Shaping an antibody against a WYL domain-containing protein

The target, a WYL domain-containing protein or one domain of it: MSASETICRAIGTQRLLSFVYKGSIRTVEPYILGYEEGGGLTLSAVQVLGGSGKGFRSFSVEGISALAMSDRHFQRDHPDYNSRDRFFAQVICQI

The starting antibody Fv: VH: EVTLKESGPALVKPTQTLTLTCTFSGFSLSRSLVDVGWIRQPPGKALEWLANILSEDIKVYNPSLKNRLTISKDTSKNQVVLTMTNMDPVDTATYYCARPGELGQSVWGQGTMVTVSS VL: DIQMTQSPSSLSASVGDRVTITCLASEDIDYWLAWYQQKPGKAPKLLIYAADDLESGVPSRFSGSGSGTDYTLTISSLQPEDFATYYCQQIQVAPDTFGGGTKVEIK

In silico complex, binder last:
Amino acid sequence: MSASETICRAIGTQRLLSFVYKGSIRTVEPYILGYEEGGGLTLSAVQVLGGSGKGFRSFSVEGISALAMSDRHFQRDHPDYNSRDRFFAQVICQI
Amino acid sequence: EVTLKESGPALVKPTQTLTLTCTFSGFSLSRSLVDVGWIRQPPGKALEWLANILSEDIKVYNPSLKNRLTISKDTSKNQVVLTMTNMDPVDTATYYCARPGELGQSVWGQGTMVTVSS
Amino acid sequence: DIQMTQSPSSLSASVGDRVTITCLASEDIDYWLAWYQQKPGKAPKLLIYAADDLESGVPSRFSGSGSGTDYTLTISSLQPEDFATYYCQQIQVAPDTFGGGTKVEIK
Repeated sequence: MSASETICRAIGTQRLLSFVYKGSIRTVEPYILGYEEGGGLTLSAVQVLGGSGKGFRSFSVEGISALAMSDRHFQRDHPDYNSRDRFFAQVICQI
Repeated sequence: EVTLKESGPALVKPTQTLTLTCTFSGFSLSRSLVDVGWIRQPPGKALEWLANILSEDIKVYNPSLKNRLTISKDTSKNQVVLTMTNMDPVDTATYYCARPGELGQSVWGQGTMVTVSS
Repeated sequence: DIQMTQSPSSLSASVGDRVTITCLASEDIDYWLAWYQQKPGKAPKLLIYAADDLESGVPSRFSGSGSGTDYTLTISSLQPEDFATYYCQQIQVAPDTFGGGTKVEIK
């Protein structure tokens, strides 16, 4: 299963996603996968750092490795979620 | 309630290999994928991150120590194991294991003091 | 490596004072910052994660703020039990580096 397929499945099933990014293990609530205006494939997700996340973070998919989907679920109720986020030129999947 | 406890030798001779074990209680490593880390603190000094493990396929190490560290999970014993080769007196420290908290709570072990001397 | 410069290295304050501790990162860490409290002989205790999110069970007199390279821990009304050393940690880029610590002494 490709990284995009795994990310979209985690988004569609509202499961936590873990991966290595910039040398550290990250666990996130994935919301949007898409291409930004410059053509980069980007995951927009709520970071989970010792608890509930602060807000949305952008992760370049090219920089993601060791991707794993958790059995844990999250609720899609983050107050800062914007389904019409103009950062993305093309949305592949979103929550 | 989840608790972590470090175990290992209190005294190690220079050049020997240190093996430390972090044992979980109140939580099953075989049933859940959780991130576990090791951090050390030399006496009177700042904390230093060593390594984290989520799974046998997902591990990260402090780059300055990567050639000396190995982290693994033994889920049958509910343990995370850290091995550090070629110990030196500068490696004298309290070693902690820690799990990032679920939903806003982290858990640290009490720490184990390891002295490296002849 | 991202260097974390923590200041002051120590301070003395009275019960009830507002205390501010700062961490300066050598490059942008985009809220990937935690604050810890450590009392003598004890493991560190997480206070703040994601720069400004309070850990469960931590008194509301503790707060975090900042962005980019500049981050602050504030204790709004210092209590006797707040005597401790405080550390920041960045996890934006490995190695996950800690600041040098701030020792808070109660007058």

The site centers on target Val20 to Thr27, two strands joined by a turn. The heavy chain gathers around the target's hydrophobic Ile25, while the light chain meets its basic Lys22, Arg26 and Arg57 and its loop from Val48 to Lys54.

Numbering is sequential along each chain, not by an antibody scheme, and residues without a heavy-chain or light-chain label are the target's. All structures and outcomes here are computed, and none is confirmed by experiment. Each design is built on and compared with the best one so far, called the template.

1. What do heavy-chain L103H and light-chain D30Y and Y49S do to the starting antibody? Result: They are predicted to be severely damaging. In the template, light-chain Asp30 hydrogen-bonds to Arg57 through its backbone, and light-chain Tyr49 lies against Leu49 and bonds to the Ser52 backbone. The variant cannot be placed reliably, so the cause is unclear.

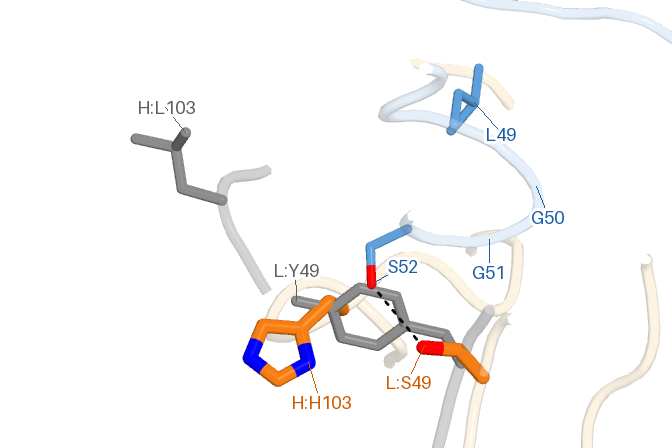
Light-chain Y49S and heavy-chain L103H, with old side chains in gray, new ones in orange and target Leu49 to Ser52 in blue. Here and below, any dashes link polar atoms that lie close in one sampled model; some don't hold up in repeat predictions, and the text doesn't count them.

2. How does heavy-chain V60Y fare with light-chain W32E and D53Q? Result: The set is predicted to diminish binding sharply. Heavy-chain Val60 nestles against Val20, Gly23, Ser24 and Ile25, where tyrosine may be too large, and light-chain Trp32 covers Arg26, Gln47, Arg57 and Phe59. No dependable structure shows what replaces these contacts.

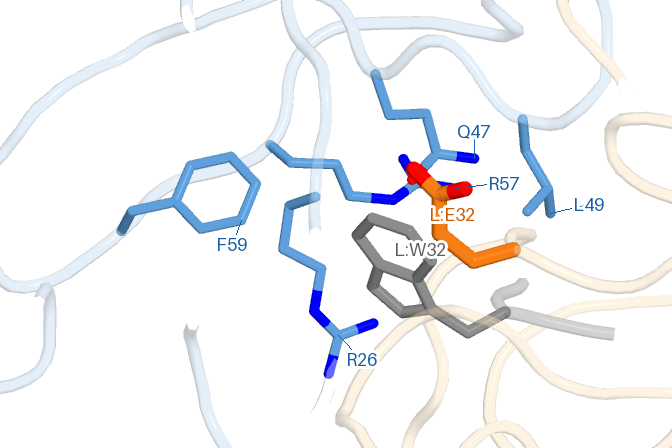
Light-chain W32E, overlaid on the earlier design's pose, near target Arg26, Gln47, Arg57 and Phe59.

3. What if light-chain Y31F and Y49F remove two hydroxyls? Result: Both are predicted to be tolerated, and the template stays. Light-chain Phe31 still meets Arg57. Light-chain Phe49 loses the bond to Ser52 but keeps Leu49 and adds Gly50, suggesting that the bond is dispensable.

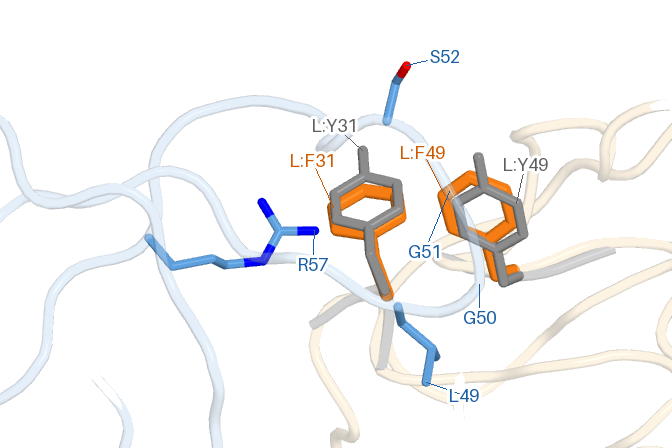
Light-chain Y49F and Y31F with target Leu49, Gly50, Ser52 and Arg57.

4. What comes of heavy-chain S32T and D35E with light-chain Q92F? Result: This design is predicted to boost binding and becomes the template. Light-chain Phe92 keeps the backbone bond to Arg26 and adds contact with Lys22, whose hydrocarbon stem can suit a ring. Heavy-chain Glu35 stays on Ile25, and heavy-chain Thr32 just grazes Arg72. The ring may explain the gain, but it is not tested alone.

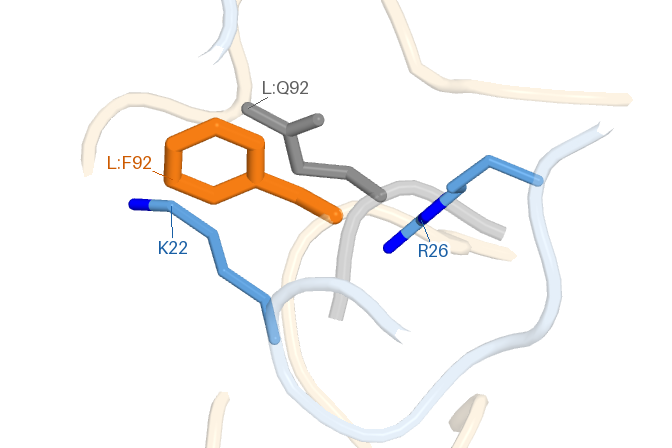
Light-chain Q92F beside target Lys22 and Arg26.

5. How about heavy-chain T32Y with light-chain W32Q and V93A? Result: Affinity is expected to hold steady, so the template is kept. Light-chain Gln32 trades tryptophan's broad cover for hydrogen bonds to Gln47 and Arg57, which may compensate. Light-chain Ala93 still reaches Lys22, and heavy-chain Tyr32 finds no lasting partner.

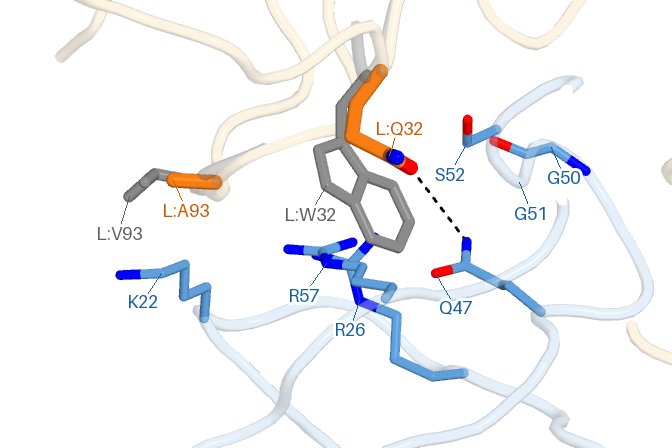
Light-chain W32Q and V93A with target Lys22, Arg26, Gln47 and Arg57.

6. What happens with heavy-chain L54Y and V60S? Result: The pair is expected to reduce affinity greatly. Heavy-chain Tyr54 keeps Ile25 and adds Ser18, but heavy-chain Ser60 leaves Val20 and only brushes Gly23 to Ile25. A polar group or a bulky ring may fit this hydrophobic patch poorly.

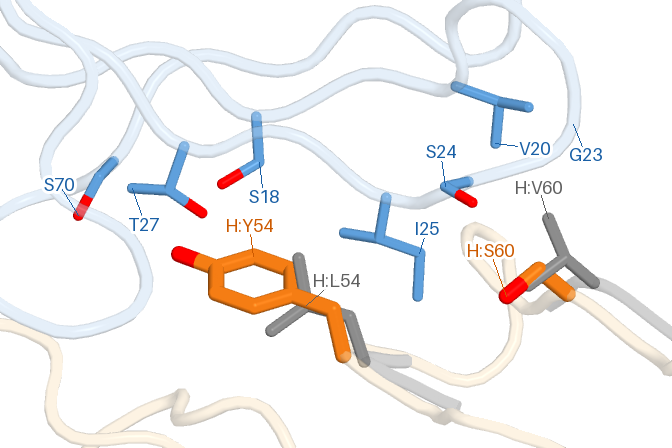
Heavy-chain V60S and L54Y around target Ser18, Val20 and Gly23 to Ile25.

7. What is the effect of heavy-chain I53F and L54V with light-chain D96S? Result: They are predicted to be highly damaging. Light-chain Ser96 loses aspartate's hydrogen bond to Ser24. Heavy-chain Val54 still meets Ile25 and heavy-chain Phe53 remains peripheral, but heavy-chain Glu35 slips off Ile25 and heavy-chain Val60 off Gly23 and Ser24. The fit around the turn appears to loosen.

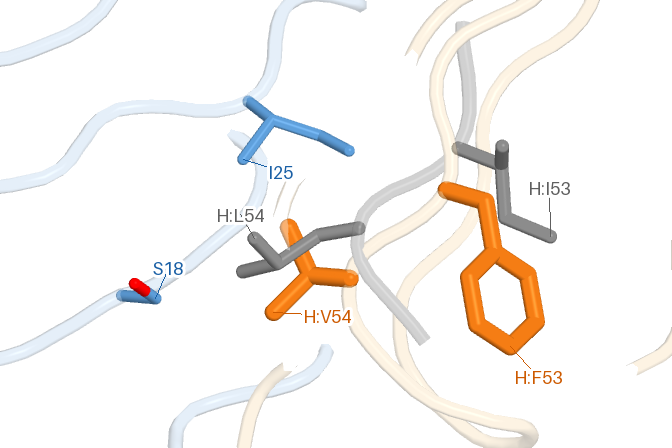
Heavy-chain L54V and I53F near target Ser18 and Ile25.

8. How does heavy-chain E35L combine with light-chain I91W and F92K? Result: The design is predicted to diminish binding. Light-chain Trp91 adds contact with Gln47 and Leu49, and heavy-chain Leu35 stays on Ile25. However, light-chain Lys92 replaces the ring beside Lys22 with a positive charge, so repulsion is a plausible cost.

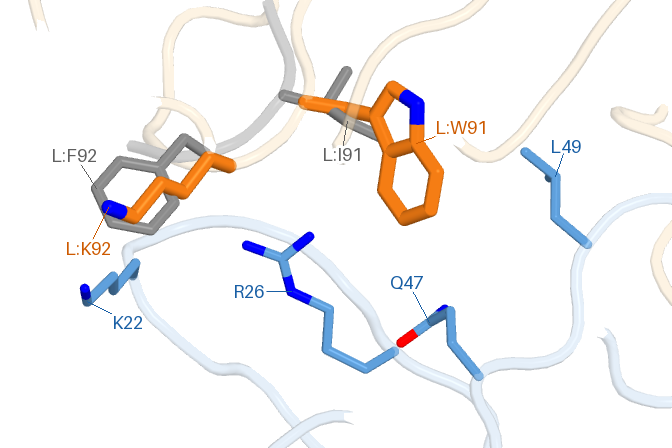
Light-chain I91W and F92K with target Lys22, Arg26, Gln47 and Leu49.

9. What follows from heavy-chain T32P and light-chain Y31D? Result: They are predicted to be advantageous and join the template. Light-chain Asp31 makes a backbone hydrogen bond to Arg57, which tyrosine only skimmed. Heavy-chain Pro32 has no stable contact, but neighboring heavy-chain Leu33 now settles against Thr27, Ser70 and Arg72, perhaps because proline reshapes the loop. Either mutation could be responsible.

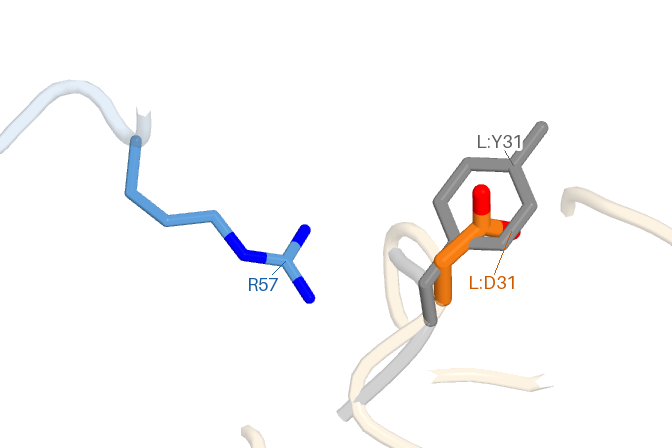
Light-chain Y31D next to target Arg57.

10. What do heavy-chain L33W and light-chain A94H bring? Result: They are expected to reduce affinity steeply, and the model finds no trustworthy arrangement. Heavy-chain Leu33 fits among Thr27, Ser70 and Arg72, while light-chain Ala94 pairs backbones with Lys22 and abuts Gly23. Either spot may lack room for a ring.

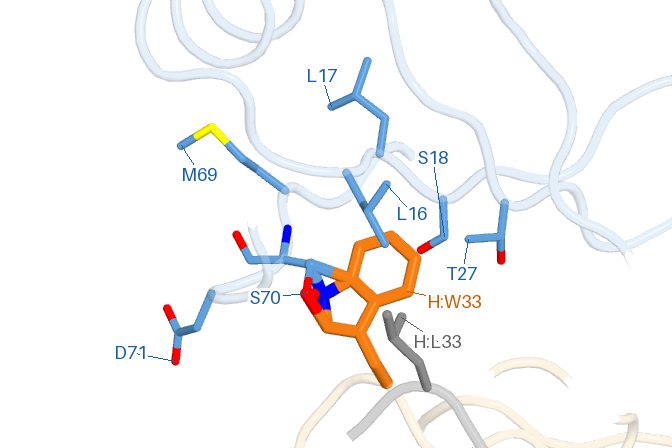
Heavy-chain L33W among target Leu16, Ser18, Thr27 and Ser70.

11. How do heavy-chain D57Y, I58V and V60Y fare? Result: The trio is predicted to be very damaging, with no reliable placement. Heavy-chain Asp57 hardly reaches Ala66, whereas heavy-chain Ile58 and heavy-chain Val60 both press on Ile25. Sharing V60Y with design 2 hints at crowding by that tyrosine.

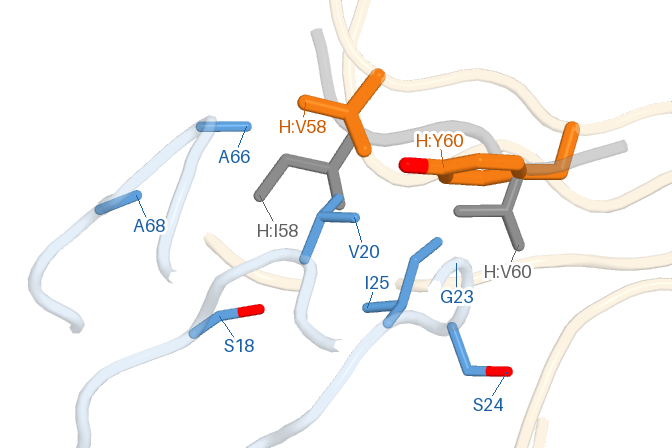
Heavy-chain V60Y and I58V with target Val20, Gly23, Ile25 and Ala66.

12. What about heavy-chain I58K and V60L? Result: These are predicted to diminish binding drastically. Both original side chains rest on Ile25. Lysine brings charge to that nonpolar surface and leucine adds bulk, though without a credible complex either explanation is tentative.

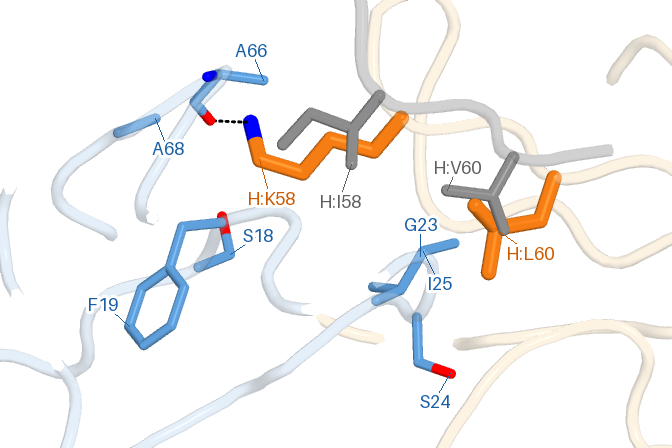
Heavy-chain I58K and V60L near target Ser18, Gly23, Ile25 and Ala66.

13. What changes with light-chain D30E, W32D and Y49L? Result: The mutations are predicted to be tolerated but are not carried forward. Light-chain Glu30 loses the salt bridge to Arg57, while light-chain Asp32 forms one in place of tryptophan's packing, possibly offsetting the losses. Light-chain position 49 has no persistent contact before or after.

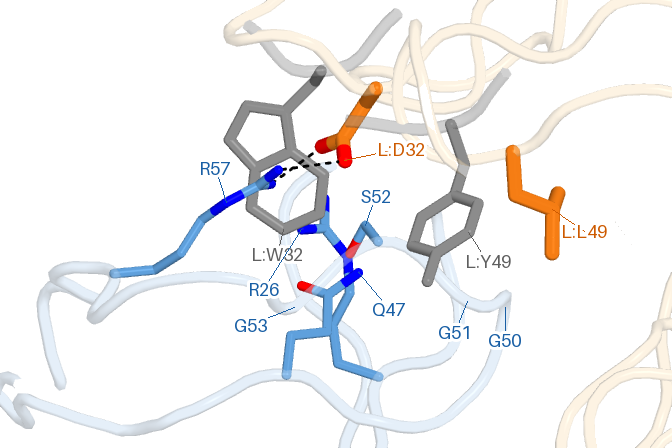
Light-chain W32D and Y49L with target Arg26, Gln47, Gly50 to Gly53 and Arg57.

14. How does heavy-chain I58W do alongside light-chain F92E and V93E? Result: Affinity is expected to fall a long way, and no convincing complex emerges. Tryptophan may overfill the space heavy-chain Ile58 occupies by Ile25. The glutamates complement Lys22 in charge, but replace the nonpolar side chains that lie against it.

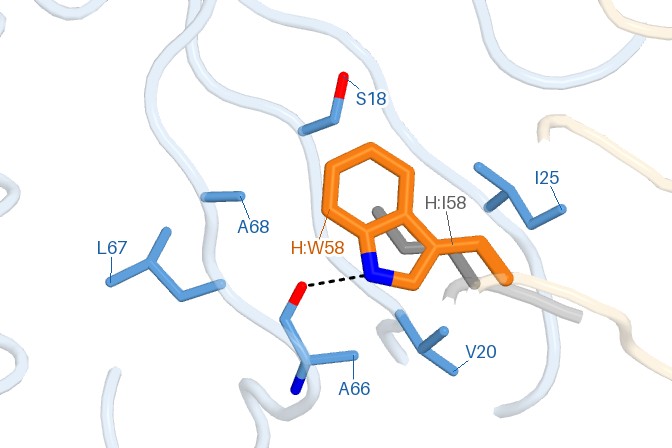
Heavy-chain I58W beside target Ser18, Val20, Ile25 and Ala66 to Ala68.

15. What results from heavy-chain L33M with light-chain D31W and F92E? Result: The combination is predicted to be damaging, although light-chain Glu92 gains salt bridges to Lys22 and Arg57. Heavy-chain Met33 gives up Thr27 and Arg72 for Ser18, light-chain Trp31 leaves Arg57 for Lys54, and light-chain Asp30 loses its bonds to Arg57. These losses may outweigh the new charge pairs.

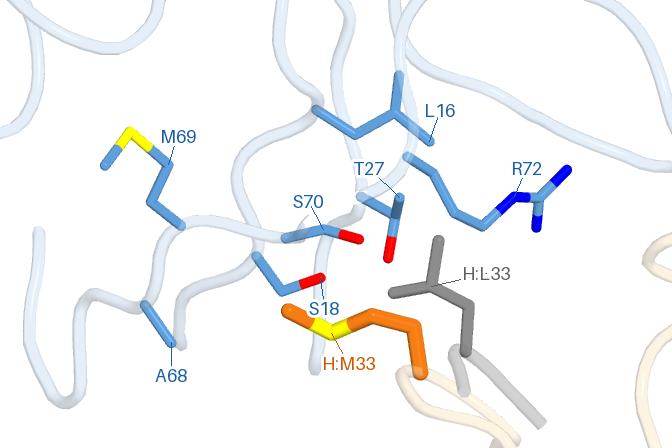
Heavy-chain L33M with target Ser18, Thr27, Ser70 and Arg72.

16. What happens when heavy-chain L103G accompanies light-chain W32Y and D53T? Result: The design is expected to enhance affinity and becomes the template. Light-chain Tyr32 keeps a ring against Arg26, Gln47 and Arg57, now hydrogen-bonds to each, and exchanges Phe59 for Ser52. Heavy-chain Gly103 lets go of Val48, and light-chain Thr53 draws back from Lys54. Tyrosine's mix of packing and polar bonding is a plausible reason, though no variant isolates it.

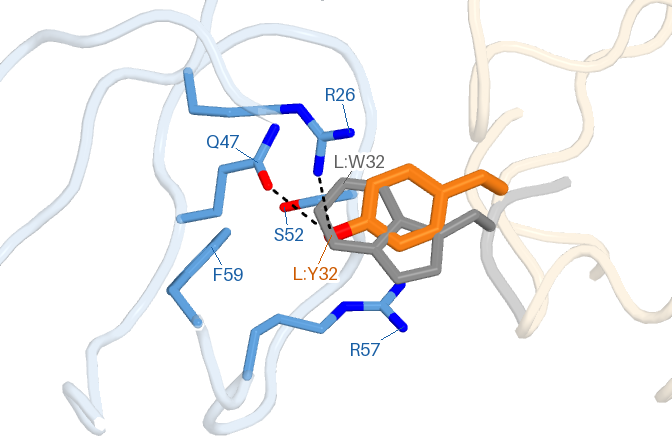
Light-chain W32Y among target Arg26, Gln47, Ser52, Arg57 and Phe59.

17. How do heavy-chain E35Y and V60Y behave with light-chain F92E? Result: They are predicted to diminish binding heavily, and the antibody shifts on the target. Heavy-chain Tyr35 gains a bond to the Gly23 backbone, and light-chain Glu92 swaps Lys22 for salt bridges to Arg26 and Arg57. Yet heavy-chain Tyr60 loses Ser24 and Ile25, and heavy-chain Leu33 loses Leu16 and Thr27. The added bulk may push the heavy chain out of place.

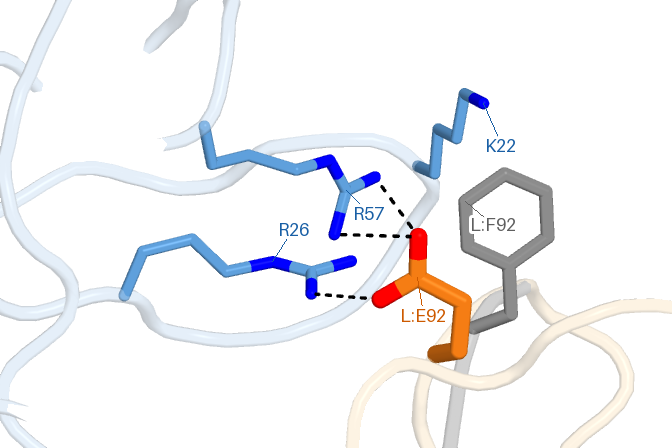
Light-chain F92E with target Lys22, Arg26 and Arg57.

18. What do heavy-chain V60A and light-chain I91S do? Result: They are predicted to be tolerated, leaving the template unchanged. Heavy-chain Ala60 retains only Ile25 among valine's partners, and light-chain Ser91 exchanges Gly50 for faint contact with Ser24 and Arg26. A small nonpolar group against Ile25 may be enough.

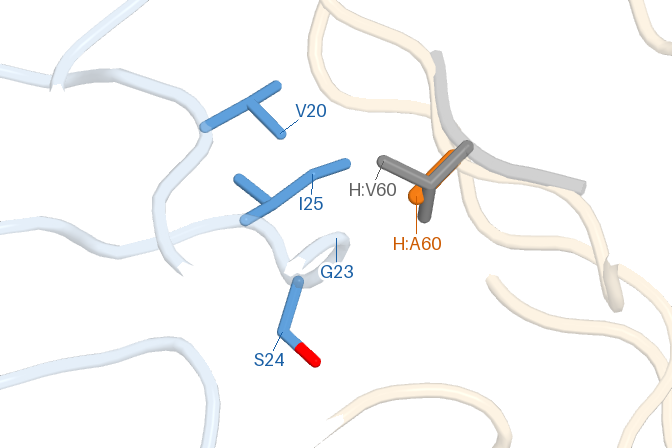
Heavy-chain V60A facing target Val20, Gly23, Ser24 and Ile25.

The best overall is design 16, which has a confidently modelled interface and is predicted to bind far better than the start. It carries heavy-chain S32P, D35E and L103G, and light-chain Y31D, W32Y, D53T and Q92F.

Its sequence: VH: EVTLKESGPALVKPTQTLTLTCTFSGFSLSRPLVEVGWIRQPPGKALEWLANILSEDIKVYNPSLKNRLTISKDTSKNQVVLTMTNMDPVDTATYYCARPGEGGQSVWGQGTMVTVSS VL: DIQMTQSPSSLSASVGDRVTITCLASEDIDDYLAWYQQKPGKAPKLLIYAADTLESGVPSRFSGSGSGTDYTLTISSLQPEDFATYYCQQIFVAPDTFGGGTKVEIK

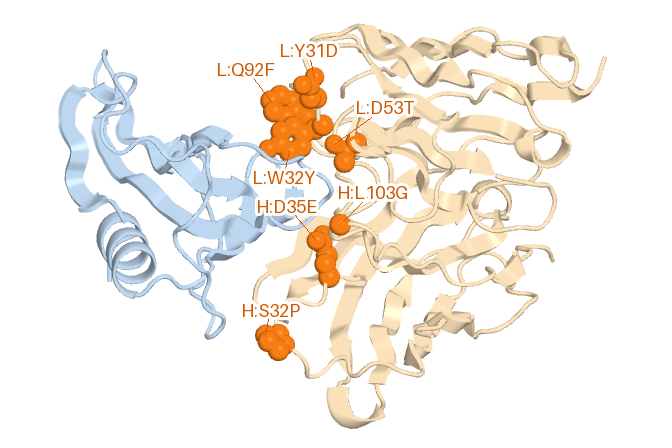
The whole final complex, with the target in pale blue, the antibody in pale orange and side chains that differ from the start as orange spheres.

What does this target want from a binder? Because the mutations come in groups, preferences at single positions are inferences. Around Ile25, the predictions favor aliphatic side chains at heavy-chain Leu54, Ile58 and Val60, with heavy-chain Glu35 alongside. Heavy-chain position 60 seems to need something small and nonpolar: alanine is tolerated, while every design with serine, leucine or tyrosine there fares far worse. Nearby, heavy-chain Pro32 and Leu33 suit the surface formed by target Leu16, Thr27, Ser70 and Arg72.

On the basic side, the predictions favor acidic light-chain residues 30 and 31 near Arg57, light-chain Phe92 against Lys22, and a hydrogen-bonding ring at light-chain position 32, where glutamine and aspartate are also tolerated. They favor keeping light-chain Ala94 and light-chain Asp96, which bond to the turn at Lys22 and Ser24. They argue against bulky rings in the heavy-chain cluster around Ile25, a positive charge beside Lys22, and giving up established packing for extra salt bridges.